Substitutions in a minibinder against a roadblock/LC7 domain protein

The target was a roadblock/LC7 domain-containing protein from Flavobacteriaceae. Its binding site combined a largely helical surface with neighboring strands and loops, and the binder was a 94-residue minibinder. All structures and binding outcomes described here were computed, not measured.

Target sequence: MHPLLQISMIDLNKLKEETGANIVVIADKDGKIIDSINTEYSKNLALMGQAAFSMCNNLLNDISSSSLDQLIARSADNYFIVNKIKSDNLVLIASDNLSRFGLVLKYMNSINNKY

Starting binder sequence: SKEFLERKLRYARENVKNLKRIAEASGNPKPESAARLKTAEEMAEALEKVVREAEAEGEGAVNPQEFRFVMFPIMLLFATFATRALLDEISAQQ

The predicted pose of the binder on its target:
Amino acid sequence: MHPLLQISMIDLNKLKEETGANIVVIADKDGKIIDSINTEYSKNLALMGQAAFSMCNNLLNDISSSSLDQLIARSADNYFIVNKIKSDNLVLIASDNLSRFGLVLKYMNSINNKY
Amino acid sequence: SKEFLERKLRYARENVKNLKRIAEASGNPKPESAARLKTAEEMAEALEKVVREAEAEGEGAVNPQEFRFVMFPIMLLFATFATRALLDEISAQQ
């Protein structure tokens, strides 16, 4: 058997088409890139996304017994959403197009139901 | 309890590691962003010292309620900083 590949079932091209997002990164639980739309800049985002998600998860667990499923941050200029999916992989999507935030959030919420 | 303290120490160590990874990974060009990262690194070093001292003193010497009261605000600041650092990095790439 080939070494087990943790292959994401998420189609990045379809995700980009449906959301219009230009920053999409899929990473493992340690922040290592599995796939991305724009690989050269995504390594830093994957590491930082995993680190931010982990810190927020620890805080949530401290406040309650729940684990974190989704991290959302929005400023005046941009936003990101990080989802944890079943495999403990992380999906980061980010954009400076705030008018689409609601659409992107709906899409990211549907990912949790499928994966 | 013993399990509660062990969990908090594990979270504290993970958060220090993650903050250092963010500081190393960030490509911030702005001076105020660089100052924030330096402050976060100093906070990570201070937290690491608190964790090492708690481990050295053992479970009986550490008051869990007092440890939680000190550690929770620090963990909140780290999570907030990490979130802001990620927003800044996303902005720099756009």

Each mutant was made from the running best, initially the starting design, and compared with it. Substitutions were always in the binder, and were carried forward only where stated.

(1) Ala79, which packed from helix 3 against target Met55 and Cys56, was changed to Leu. Predicted affinity fell sharply. The mutant could not be placed reliably on the target, perhaps because leucine needed more room than this spot offered.

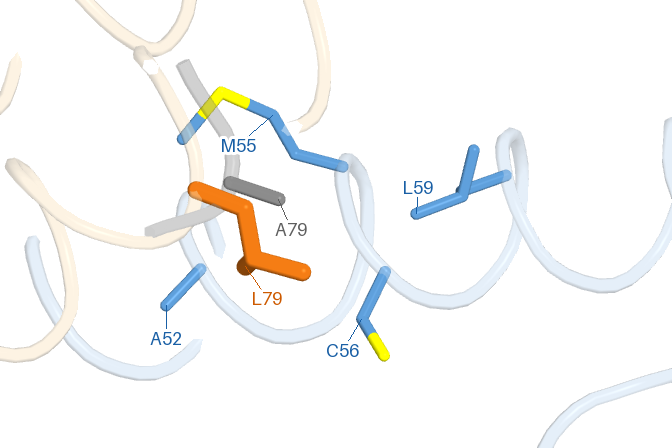
Ala79 to Leu near target Met55, Cys56 and Leu59, with the old side chain gray, the new one orange and target residues blue. Here and below, any dashes link polar atoms that lie close in one sampled model; the discussion ignores those that don't recur across predictions.

(2) Gln93 to Tyr replaced a helix 3 residue that lay against target Tyr41 and Leu45 and hydrogen-bonded to the Tyr41 backbone. The substitution was predicted to be neutral. Tyrosine kept both packing partners and bonded to target Asn44 instead, apparently an even exchange.

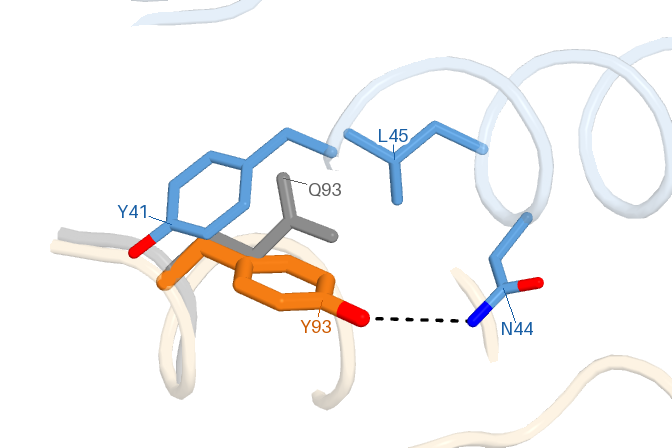
Gln93 to Tyr beside target Tyr41, Asn44 and Leu45.

(3) Asn18 to Glu was combined with Glu89 to Tyr. Asn18, in helix 1, had touched target Ala51 and Met55 and hydrogen-bonded to Ser54; Glu89, in helix 3, had rested on target Leu45 and Met48. The mutant came out far behind in the prediction. Tyr89 added hydrogen bonds to target Tyr41 and Asn44, but the Ser54 bond disappeared, as did bonds from binder Glu14, Arg21 and Leu87. These losses may have outweighed the gains, though neither substitution could be blamed individually.

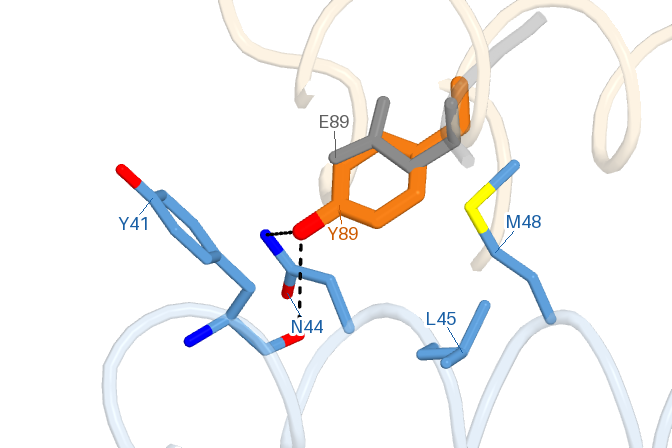
Glu89 to Tyr among target Tyr41, Asn44, Leu45 and Met48.

(4) Asn18 to Arg and Glu89 to Asp altered the same positions, the partners of target Ser54 and of Leu45 and Met48, respectively. The pair was predicted to be strongly deleterious. No dependable binding arrangement emerged, leaving it unclear whether the bulky arginine, the shorter aspartate or both were responsible.

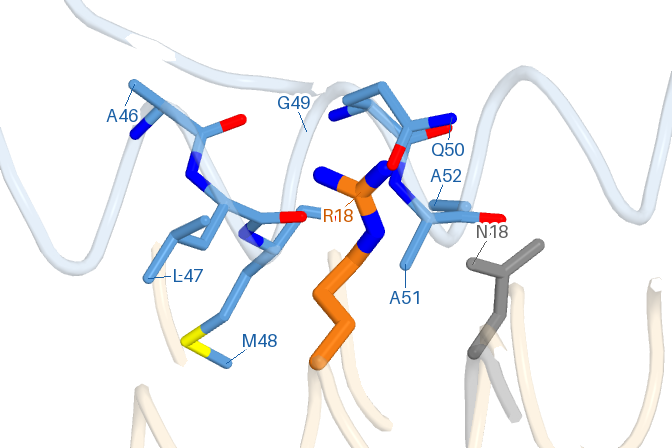
Asn18 to Arg, with the mutant laid onto the earlier design's pose, near target Leu47, Gln50 and Ala51.

(5) Ala79, beside target Met55 and Cys56, was next changed to Val. This was predicted to destabilize the complex. Valine retained both contacts, and binder Ile90 and Gln94 gained others, so the contacts did not explain the decline. Its branched side chain may have crowded the site or suited the helix less well.

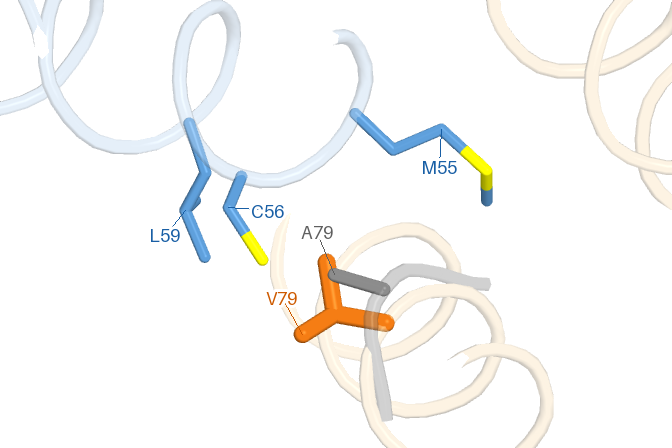
Ala79 to Val near target Met55, Cys56 and Leu59.

(6) Ile22 to Phe enlarged a helix 1 residue that sat against target Met48 and Ala51. Predicted affinity fell. The ring reached only the same two partners, while the distant bond from binder Gln93 to the target Tyr41 backbone was lost. The extra bulk possibly shifted the binder without improving its fit.

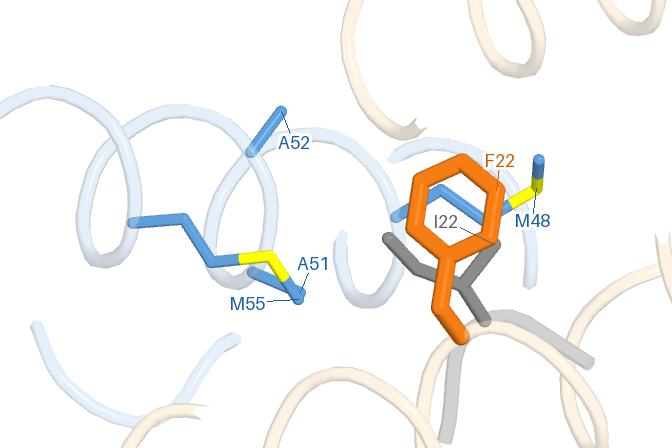
Ile22 to Phe beside target Met48 and Ala51.

(7) Ala79 to Phe put an aromatic ring at the position facing target Met55 and Cys56. The prediction placed this mutant far behind. Phenylalanine touched target Cys56 and Leu71 but not Met55, and binder Tyr11 and Glu14 lost their hydrogen bonds to target Asn61 and Asn58. As with leucine and valine, the likely difficulty was a shortage of space.

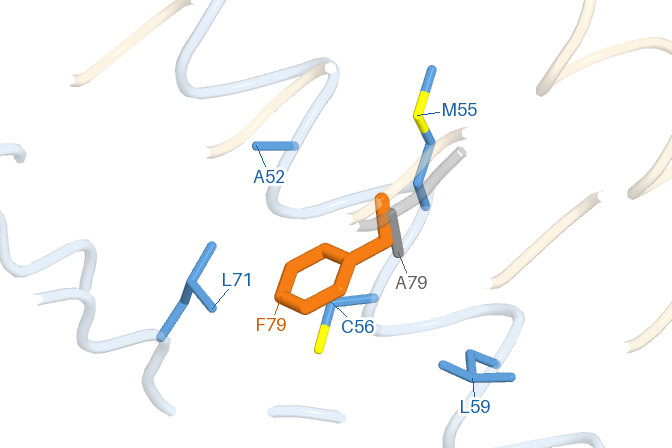
Ala79 to Phe among target Met55, Cys56 and Leu71.

(8) Thr83, which packed from helix 3 onto the target strand residue Phe80, was changed to Phe. The substitution was predicted to destabilize the complex severely. No convincing bound structure was obtained, suggesting that a large ring did not fit where threonine had.

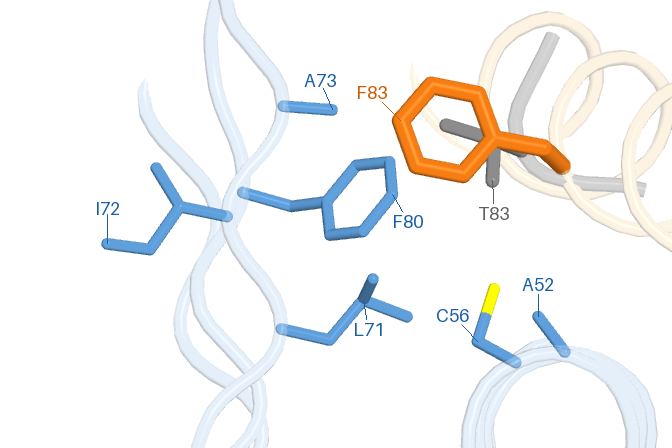
Thr83 to Phe near target Leu71, Ala73 and Phe80.

(9) Leu87 to Tyr changed a helix 3 residue that covered target Ala73, Asn78, Tyr79 and Phe80, its backbone bonding to Asn78. Predicted affinity was essentially unchanged. Tyrosine gave up Ala73 and Tyr79, stayed on Phe80 and hydrogen-bonded to Ser75 and Asn78. Polar contacts with this target loop seemed to offset the lost packing.

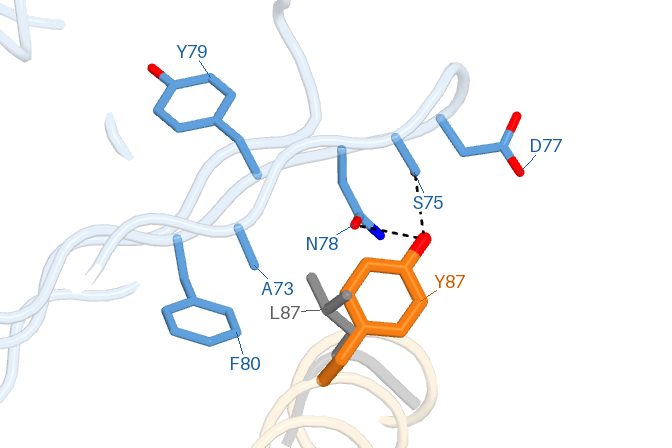
Leu87 to Tyr beside target Ser75, Asn78 and Phe80.

(10) Leu76, a helix 3 residue that only grazed target Leu59, was changed to Asp. The mutant came out behind in the prediction. Contact remained equally marginal and offered no explanation, although a charge near a hydrophobic surface, or aspartate's poor helix propensity, could have been costly.

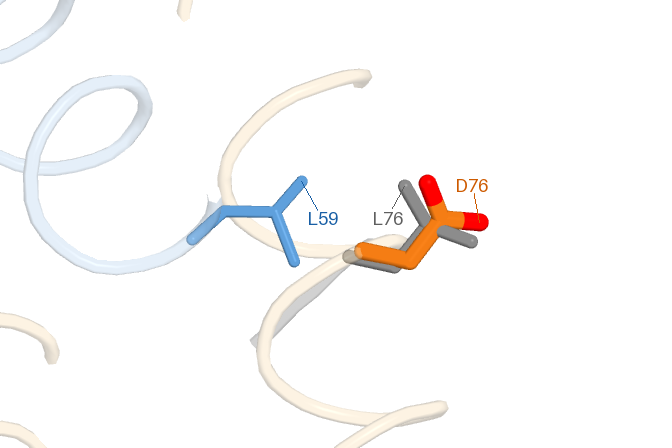
Leu76 to Asp near target Leu59.

(11) Asn18 to Gln added one methylene to the residue that touched target Ala51 and Met55 and bonded to Ser54. This was predicted to be deleterious. Glutamine preserved the packing but not the hydrogen bond, and binder Asn15 lost its bond to target Asn58. Because this substitution was made alone, it suggested that asparagine's length suited the polar contact.

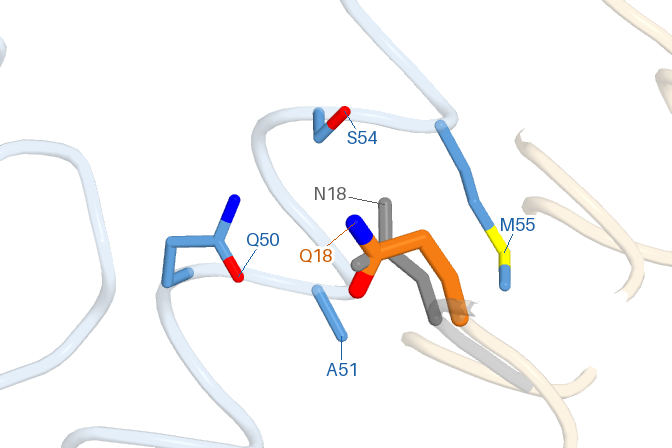
Asn18 to Gln beside target Ala51, Ser54 and Met55.

(12) Thr83 to Val exchanged a hydroxyl for a methyl group next to target Phe80. The substitution was predicted to be beneficial, and the mutant became the running best. Valine still packed on Phe80, while binder Arg36 and Ile90 gained contacts with target Met48 and Asn78. Unlike phenylalanine, valine kept threonine's size and shape, and it probably matched the nonpolar surroundings better than threonine had.

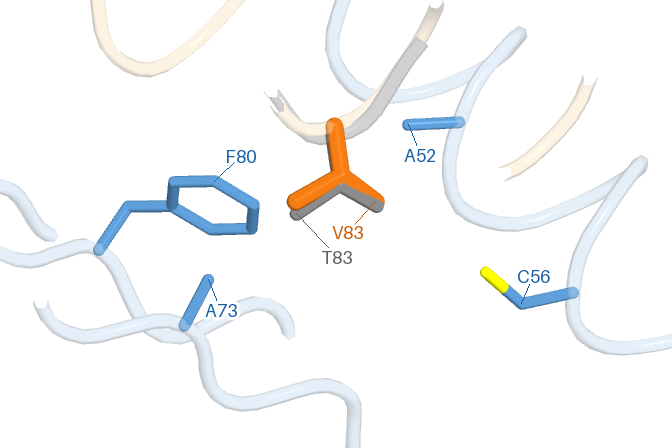
Thr83 to Val near target Ala73 and Phe80.

(13) Lys17 to Arg was paired with Phe72 to Lys. Lys17, in helix 1, had just brushed target Asp30, whereas Phe72, in helix 3, had lain on target Leu59 and Ile63. Predicted affinity fell. Arg17 found no lasting partner, and Lys72 made only glancing contact with target Leu59 and Asp62. Loss of the aromatic packing was a plausible cause, but neither substitution was tested alone.

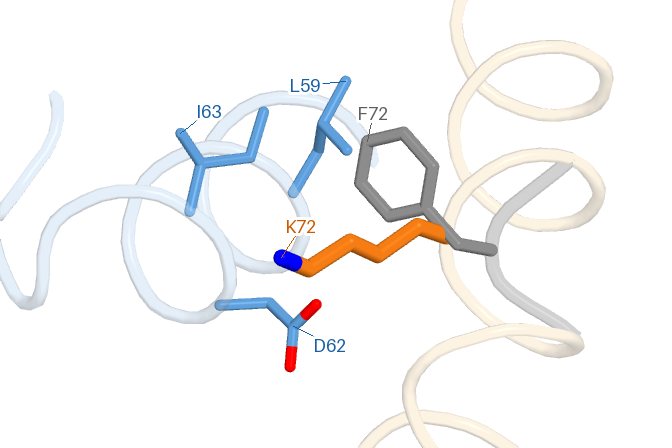
Phe72 to Lys near target Leu59, Asp62 and Ile63.

(14) Met75 to Arg replaced a helix 3 residue that lightly touched target Leu59. The change was predicted to be strongly deleterious. Arginine packed on target Asn58 and formed a salt bridge with Asp62, but binder Asn15, Ala25 and Arg36 lost contacts with target Met55, Leu47 and Met48, respectively. The new ion pair may have come at the expense of the wider fit.

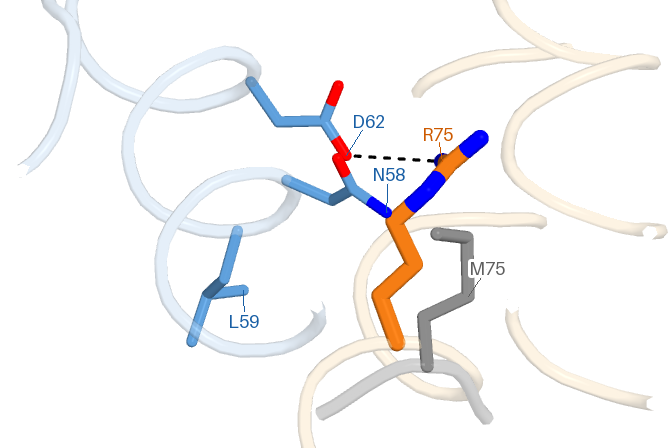
Met75 to Arg near target Asn58, Leu59 and Asp62.

(15) Lys8, which packed from helix 1 against target Asp62 and formed a salt bridge with it, was changed to Gln. The mutant came out ahead in the prediction and became the running best, retaining Val83. Glutamine hydrogen-bonded to Asp62 instead. A neutral partner apparently sufficed there, although the contacts did not reveal why it was preferred.

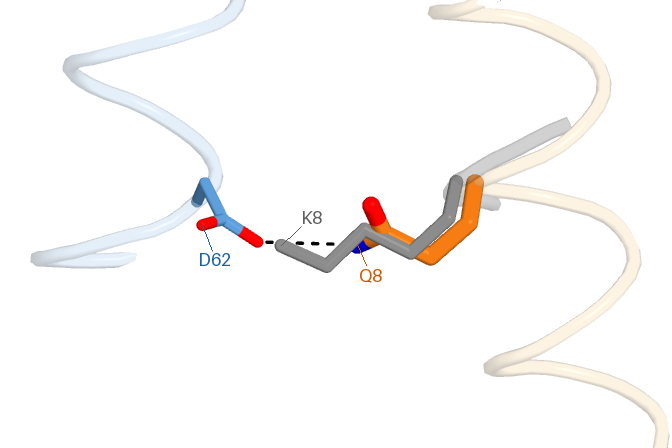
Lys8 to Gln beside target Asp62.

(16) Ala79 to Val was repeated in the design carrying Gln8 and Val83, where the alanine packed on target Met55. Predicted affinity dropped steeply. Valine added a contact with target Cys56, but binder Ala25 and Leu87 lost theirs with target Leu47 and Tyr79. This again suggested that extra volume at position 79 disturbed the surrounding interface.

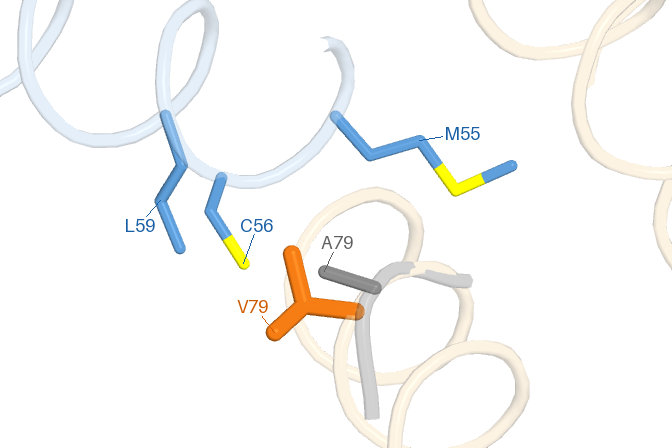
Ala79 to Val in the updated binder, near target Met55, Cys56 and Leu59.

(17) Ala25 to Val was combined with Gly27 to Lys. Ala25, in helix 1, had touched target Asn44, Leu47 and Met48, its backbone bonding to Asn44; Gly27, in the following loop, had no consistent partner. The pair was predicted to stabilize the complex and was kept. Val25 retained the packing without the backbone bond, while Lys27 lay against target Asn44 and hydrogen-bonded to the Glu40 backbone. Fuller packing, the new loop contact or both may have helped.

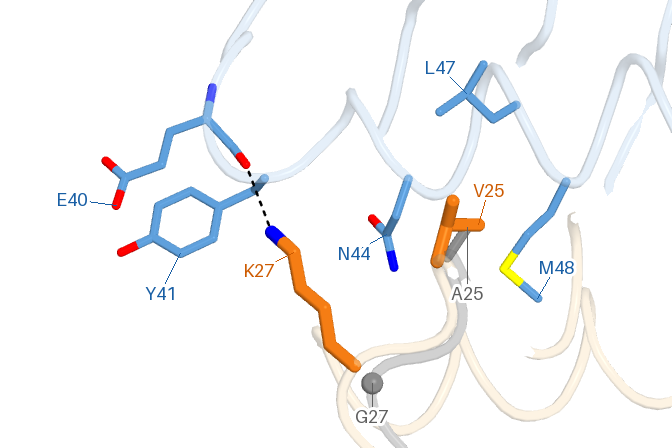
Ala25 to Val and Gly27 to Lys near target Glu40, Asn44, Leu47 and Met48.

The best design overall carried Lys8 to Gln, Ala25 to Val, Gly27 to Lys and Thr83 to Val. It came out far ahead of the starting design in the prediction, with a confidently modelled interface.

Final binder sequence: SKEFLERQLRYARENVKNLKRIAEVSKNPKPESAARLKTAEEMAEALEKVVREAEAEGEGAVNPQEFRFVMFPIMLLFATFAVRALLDEISAQQ

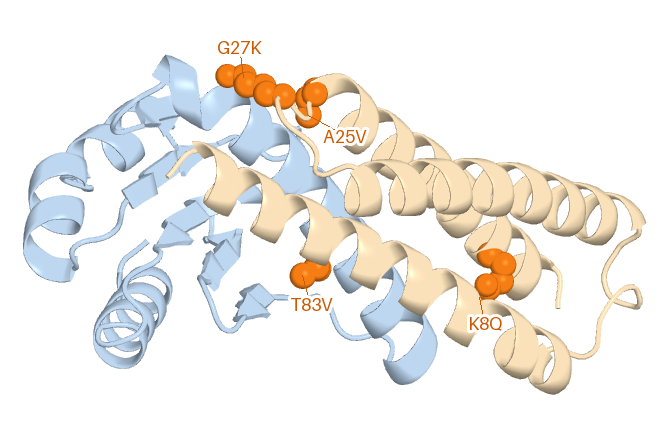
The final complex, with the target pale blue, the binder pale orange and side chains differing from the start as orange spheres.

The predictions favored closely fitted hydrophobic side chains on binder helices 1 and 3. Leu19, Ile22 and Ala82 covered the target's Met48, Ala51 and Met55 surface; Val83, Leu86, Leu87 and Ile90 gathered around target Phe80; and Phe72 lay on target Leu59 and Ile63. Several of these were never varied, so their roles rested on modelled contacts alone. Size appeared decisive: alanine was preferred at binder position 79, valine at 83, and isoleucine over phenylalanine at 22.

Around this core, the predictions favored binder Asn18 for reaching target Ser54, neutral Gln8 opposite target Asp62, and Val25 together with Lys27 near target Asn44. Tyrosine was tolerated at binder positions 87 and 93 without benefit. They argued against enlarging positions 18, 22, 79 or 83, against charges at 75, 76 and possibly 72 near target Leu59, and against adding a salt bridge or hydrogen bond at the cost of contacts elsewhere.